Student: How does a binder cover a helical surface where nonpolar side chains lie among charged ones?

Tutor: It has to bury the former without stranding the latter. Our target is a WGR domain-containing protein from a Candidatus Woesearchaeota archaeon, and our binder is a nanobody. All structures and outcomes here are computed predictions for the interface, not measurements.

Student: I have both chains, numbered sequentially rather than by an antibody scheme.

Target: MPLPSASPPHNLLPFVIFTYSIENLSKTDKVRFYYAIKGRDGKSGIVKEWNIQQLGRAVLLVPESHEHDVRAFLEHWKSAFESRRVWTVGQ

Starting binder: DVQLQASGGGSVQAGGSLRLSCVASQNISDFWLLGWYRQVPGSQRERVALILNDRIRYAGSVEGRFTISRDNAKNSIYLQMNNLKPEDSAVYYCRAGDDEFYWGQGTQVTVSS

Predicted complex (target, then binder):
């Protein structure tokens, strides 16, 4: 009877960190970009829909299943961005 | 405020086809997200087919059977549903998004064995 009671489970889940810049966008497009990210209420938009964590200003932790969605979003808004795959303890 | 009007739902036997239409009240070329979601009672809406910045993505359960398309001149998006299965029964919602996200009213699809 294999019991994992002696050690905690090691759950490494795949995410992608995106760092982006919207400095090149107009003031109007910066506002529209922000609303698409978090909605006008700050609690909606793609962050809510795609279970994204904001790790800081312009830094998103994105589940691997939504990597392509976020990449398409940043490309649409012509944001400069970089991405890096990471694994983290999922609990 | 953007209004989306979905239509084309109905009842069909398994193996049949339906085509859903969604008409927007403004130019759909302005939206980077267009698509279809569905919901069965007691569950969250799930994505079915999306056009994201000209790239098309399908849920795995419908790939090869459903086709999303758009007609910018008619401000419309469509979902062609072929080889329908009972598990496709749901209320289908169209969606559009730019800096805000909008939902259409649902249209019921019922697939009987």
């Amino acid at each position: 009877m294999p019991l994992p009671s002696a050690s905690p489970p090691h759950n490494l889940l795949p995410f992608v960190i995106f760092t982006y810049s919207i400095e090149n966008l107009s003031k109007t497009d910066k506002v529209r970009f922000y609303y698409a990210i978090k909605g006008r209420d700050g609690k909606s938009g793609i962050v809510k829909e795609w279970n994204i964590q904001q790790l800081g200003r312009a830094v998103l932790l994105v589940p691997e299943s939504h990597e392509h969605d976020v990449r398409a979003f940043l490309e649409h808004w012509k944001s400069a961005f970089e991405s890096r795959r990471v694994w983290t303890v999922g609990q | 405020d953007v209004q989306l009007q979905a239509s084309g739902g109905g009842s069909v036997q398994a193996g049949g086809s339906l085509r859903l239409s969604c008409v927007a009240s403004q130019n759909i070329s302005d939206f980077w997200l267009l698509g279809w979601y569905r919901q069965v009672p007691g569950s969250q809406r799930e994505r079915v087919a999306l056009i994201l910045n000209d790239r098309i993505r399908y849920a795995g359960s419908v790939e090869g059977r459903f086709t999303i398309s758009r007609d910018n001149a008619k401000n419309s998006i469509y979902l062609q549903m072929n080889n329908l299965k009972p598990e496709d029964s749901a209320v289908y919602y169209c969606r559009a998004g730019d800096d805000e996200f909008y939902w259409g009213q649902g249209t019921q699809v019922t697939v009987s064995s």

Is the substitution D98G better, worse or a tie?

Tutor: Far better in the prediction, so it becomes the current lead. The binder's CDR3 Asp98 gives up a salt bridge to target Arg32, and glycine only grazes target His76. Elsewhere, binder Trp32 and Leu52 gain packing on target Ala72 and His68, respectively. Glycine's flexibility may let the binder settle more closely.

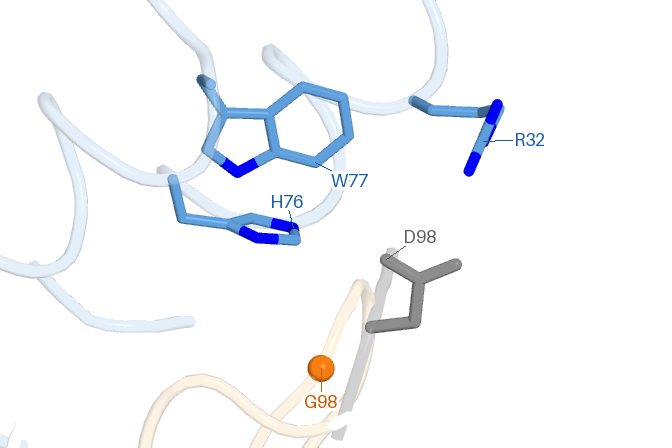
D98G near target Arg32, His76 and Trp77, with the old side chain gray, the new one orange and target residues blue. Throughout, dashed lines are the polar contacts of just the one model drawn; the text follows the consensus of the predictions, so the two can differ.

Student: What does N53G do to binding?

Tutor: Decline, and a large predicted one. In CDR2, binder Asn53 hydrogen-bonds to target Glu75, which a glycine side chain cannot do. The binder shifts and loses the packing it just gained, suggesting that the amide helps position it.

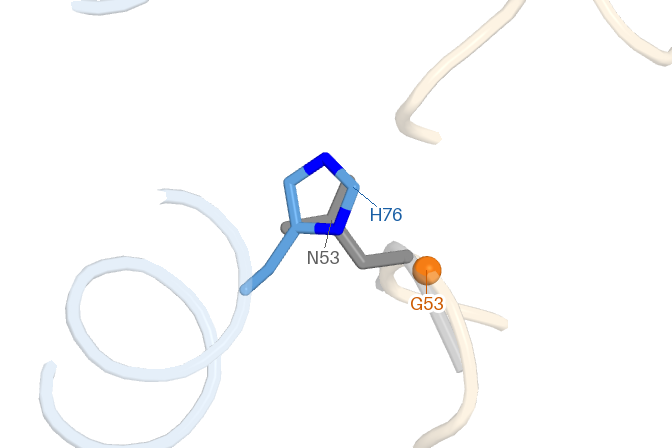
N53G near target His76, with the old binder laid onto the new pose.

Student: Is R55L+R57S expected to enhance or reduce affinity?

Tutor: Expected to reduce it greatly. In the binder's CDR2, Arg55 pairs with target Glu75, while Arg57 packs against and hydrogen-bonds to target His68. With both replaced, the model cannot place the binder reliably, and we cannot apportion the blame.

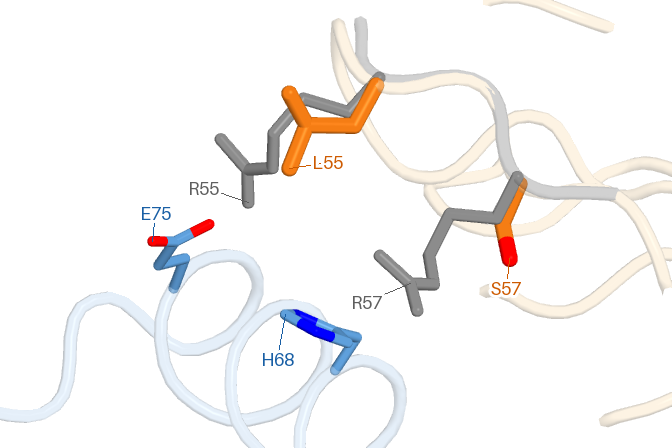
R55L+R57S near target His68 and Glu75, with the variant laid onto the earlier design's pose.

Student: Should D99S bind worse than the current lead?

Tutor: Yes, it is predicted to. In CDR3, binder Asp99 forms a salt bridge with target Arg32, hydrogen-bonds to target His76 and rests against target Trp77. Serine, shorter and neutral, merely brushes this area.

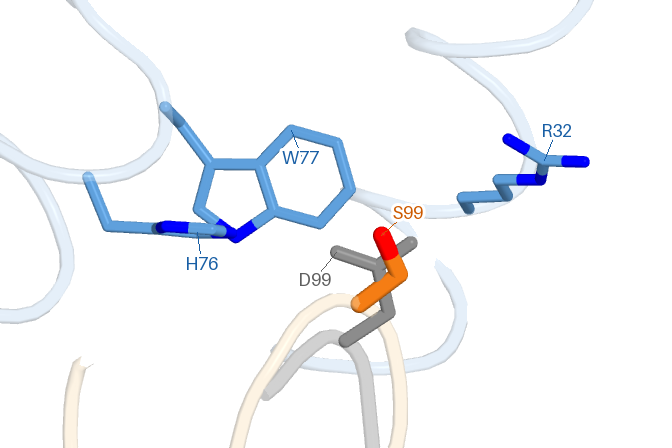
D99S near target Arg32, His76 and Trp77.

Student: What happens to binding with R55Y+R95K?

Tutor: Predicted binding decreases. Binder Tyr55 packs on target His68 instead of pairing with target Glu75, while CDR3 Lys95 keeps arginine's salt bridge to target Glu49. Binder Arg57 also loses its hydrogen bond to His68. Either substitution could be responsible.

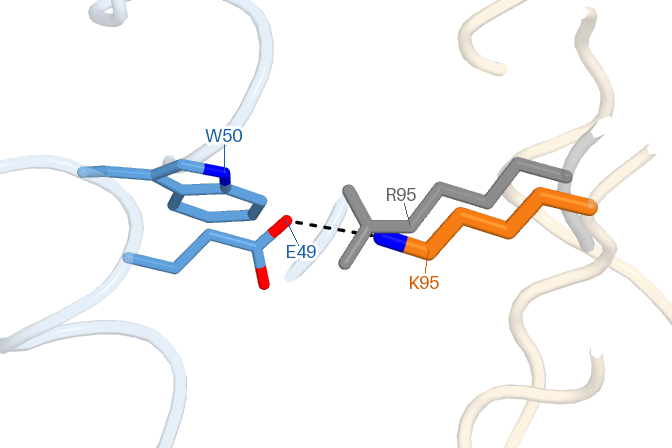
R95K near target Glu49 and Trp50.

Student: How would you tag R95H: better, worse or a tie?

Tutor: Far worse, as modelled. The binder's salt bridge to target Glu49 becomes a hydrogen bond, and binder Asn53 and Arg57 lose their hydrogen bonds. Histidine, shorter and mostly neutral, is probably a poor partner for that carboxylate.

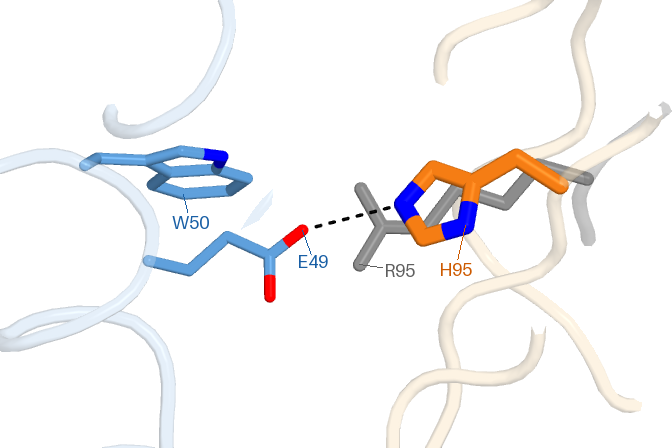
R95H near target Glu49 and Trp50.

Student: Can you sum up the effect of R55K?

Tutor: Essentially no predicted change, so the current lead stays. Binder Lys55 makes no lasting contact with the target, which suggests that arginine's salt bridge to target Glu75 is dispensable.

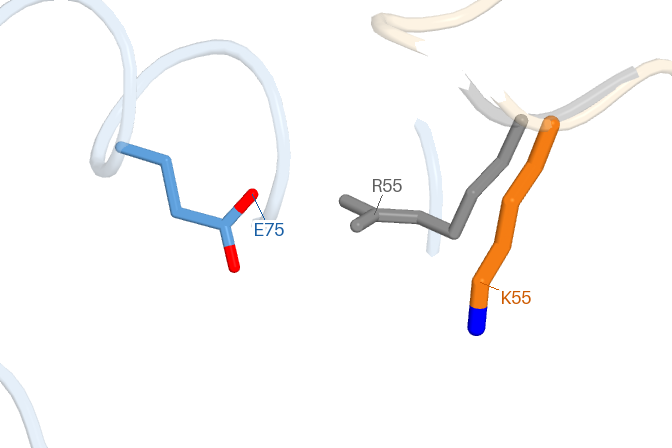
R55K near target Glu75.

Student: Would R95Q enhance or reduce affinity?

Tutor: It is expected to reduce it. The binder's neutral Gln95 hardly reaches target Glu49, and the pose moves, again suggesting that the salt bridge matters. The contacts don't explain why histidine fares even worse.

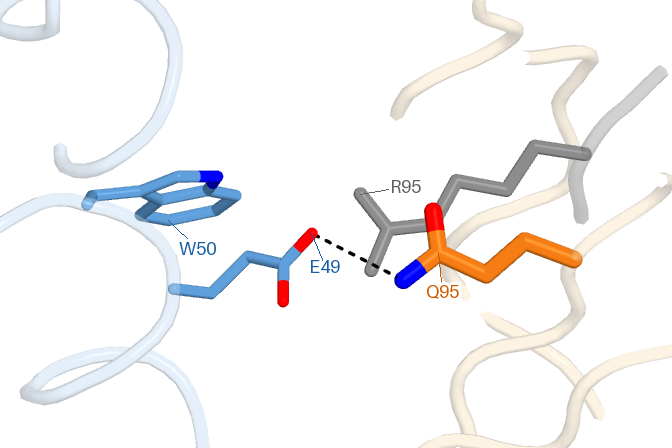
R95Q near target Glu49 and Trp50.

Student: Should W32Y bind worse than the current lead?

Tutor: No, it is predicted to bind better, and it becomes the current lead. In the binder's CDR1, tyrosine keeps tryptophan's packing on target Ala72, Phe73 and His76 and adds target Trp50. The smaller ring may fit this largely aromatic patch more comfortably.

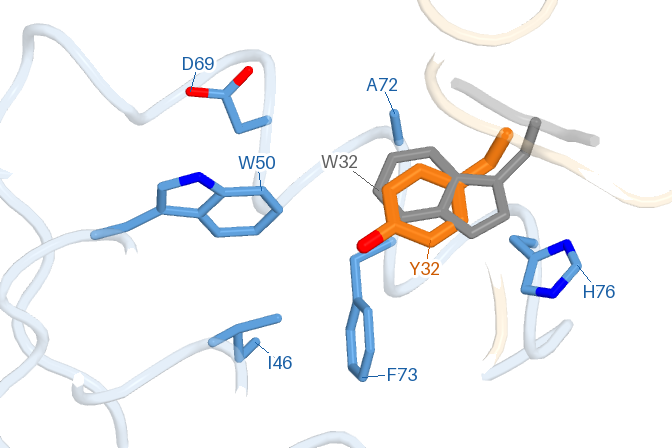
W32Y among target Ile46, Trp50, Asp69, Ala72, Phe73 and His76.

Student: If I introduce L52I+D99A, what happens?

Tutor: Predicted binding drops sharply, and no dependable pose emerges. In the current lead, CDR2 Leu52 packs on target His68 and Ala72, and binder Asp99 engages target Arg32 and Trp77. Losing the aspartate plausibly hurts, as it did with serine, but isoleucine's different branching may contribute too.

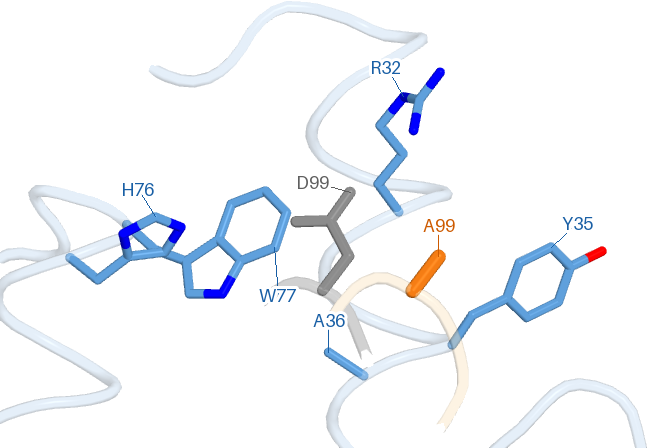
D99A near target Arg32, Tyr35, Ala36, His76 and Trp77.

Student: Is Y32F better, worse or a tie?

Tutor: A predicted tie, so tyrosine stays. Binder Phe32 packs on the same target residues, Trp50, Ala72, Phe73 and His76, so the hydroxyl appears to add little.

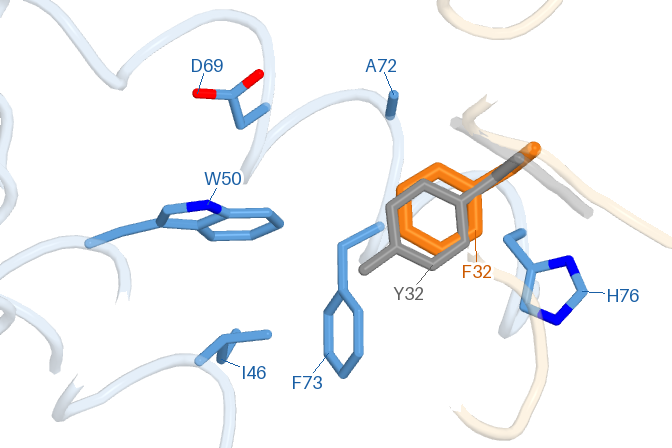
Y32F among target Ile46, Trp50, Asp69, Ala72, Phe73 and His76.

Student: And the consequence of Y32S?

Tutor: A steep predicted decline. Serine at binder position 32 offers a hydroxyl without a ring, and the model finds no convincing placement for the binder. The ring's broad nonpolar surface seems to be what counts.

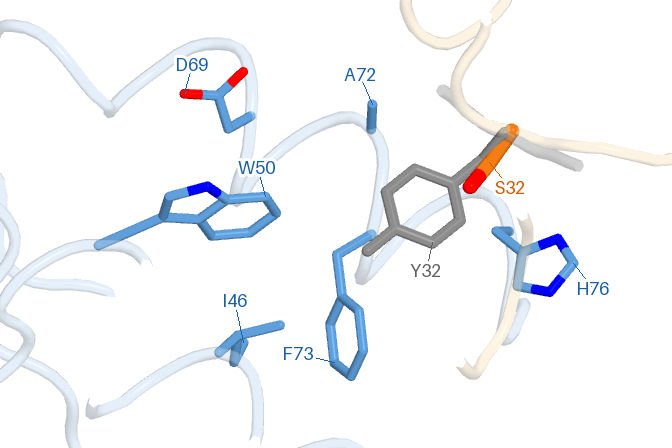
Y32S near target Ile46, Trp50, Asp69, Ala72, Phe73 and His76, with the variant laid onto the earlier design's pose.

Student: Is F101S likely to enhance or reduce affinity?

Tutor: It is expected to reduce it substantially. The binder's CDR3 Phe101 lies against target Ile46, Glu49 and Trp50, whereas serine holds no stable contact. That probably leaves nonpolar target surface uncovered.

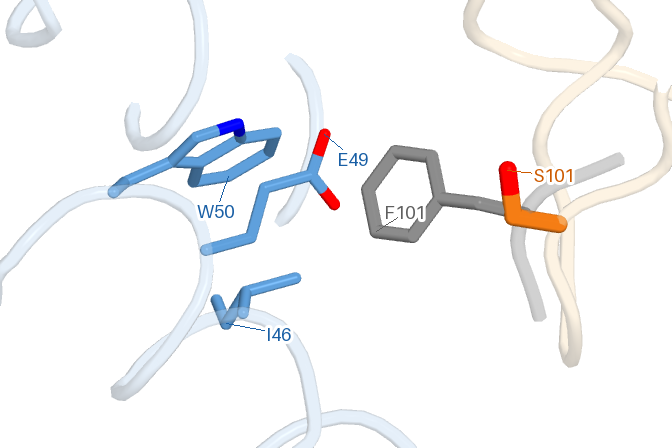
F101S near target Ile46, Glu49 and Trp50.

Student: Should Y32F+R57E bind worse than the current lead?

Tutor: No, it is modelled as binding better, and both substitutions carry forward. Binder Phe32 packs as tyrosine did. Binder Glu57 keeps a hydrogen bond to target His68, while binder Arg55 leaves target Glu75 to pack against and hydrogen-bond to His68. Since Y32F alone tied, R57E is the likely source of the gain. Glu57 sits near the like-charged target Asp69, so perhaps the rearrangement around His68 outweighs that repulsion.

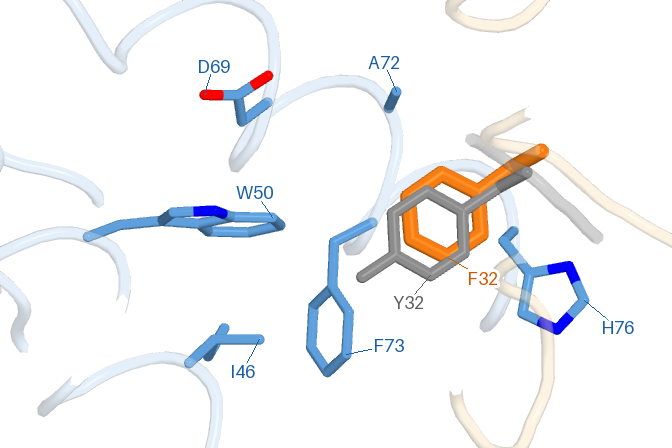
Y32F among target Ile46, Trp50, Asp69, Ala72, Phe73 and His76.

Student: What happens to binding with F32W+G97I?

Tutor: The prediction falls a long way. Binder Trp32 touches the same residues as phenylalanine, and CDR3 Ile97 adds packing on target Trp50 where glycine had no steady contact. But binder Asn53 and Arg55 lose their hydrogen bonds to target Glu75 and His68, respectively. Added bulk may disturb the fit, though the two effects cannot be separated.

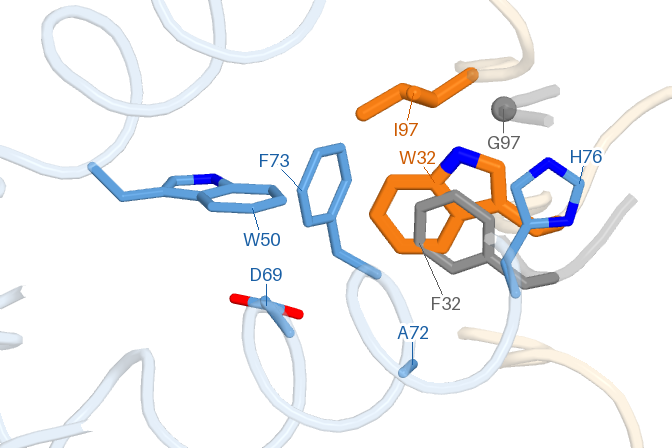
F32W+G97I near target Trp50, Asp69, Ala72, Phe73 and His76.

Student: Better, worse or a tie for E100D?

Tutor: A tie in the prediction, so glutamate stays. Neither acid at this binder CDR3 position keeps contact with the target, so shortening it would be expected to matter little.

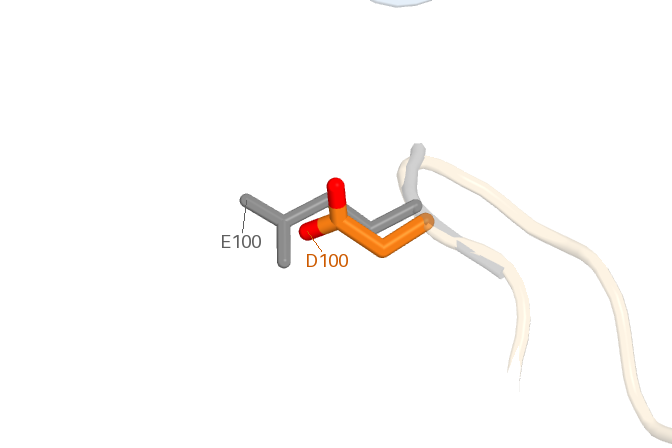
E100D, with no target residue close enough to be drawn.

Student: Which design comes out best overall?

Tutor: The one carrying W32F+R57E+D98G. It is predicted to bind far better than the starting design, with a confidently modelled interface.

Its sequence is: DVQLQASGGGSVQAGGSLRLSCVASQNISDFFLLGWYRQVPGSQRERVALILNDRIEYAGSVEGRFTISRDNAKNSIYLQMNNLKPEDSAVYYCRAGGDEFYWGQGTQVTVSS

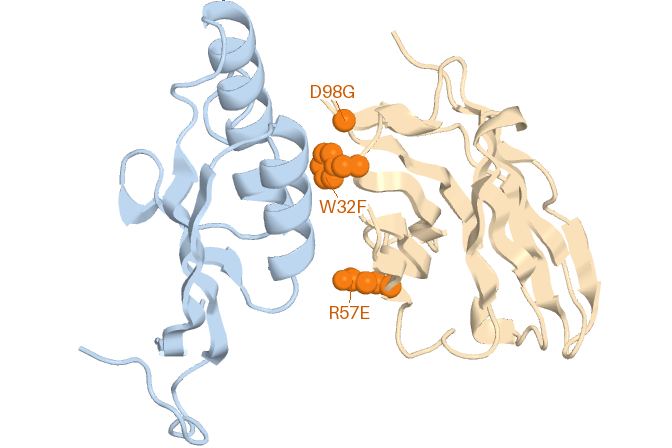
The whole final complex, with the target pale blue, the binder pale orange and side chains that differ from the start as orange spheres.

Student: So what does this target want from a binder?

Tutor: The predictions favor aromatic rings on its nonpolar patch: phenylalanine or tyrosine at binder position 32, against target Trp50, Ala72, Phe73 and His76, and binder Phe101, against target Ile46 and Trp50.

Around that patch, they favor binder Arg95 paired with target Glu49, binder Asn53 hydrogen-bonded to target Glu75, and binder Asp99 against target His76 and Trp77. Glycine is preferred to aspartate at binder position 98, and glutamate to arginine at 57, beside target His68. Binder Leu52 packs nearby and framework Arg47 pairs with target Asp69, though neither is tested alone.

Salt bridges are not equally valuable: the binder's Asp98 and Arg55 can give theirs up, whereas every variant replacing Arg95 fares worse. The predictions argue against serine at binder positions 32, 99 or 101, glycine at 53, neutral residues at 95, and adding bulk at 32 and 97 together.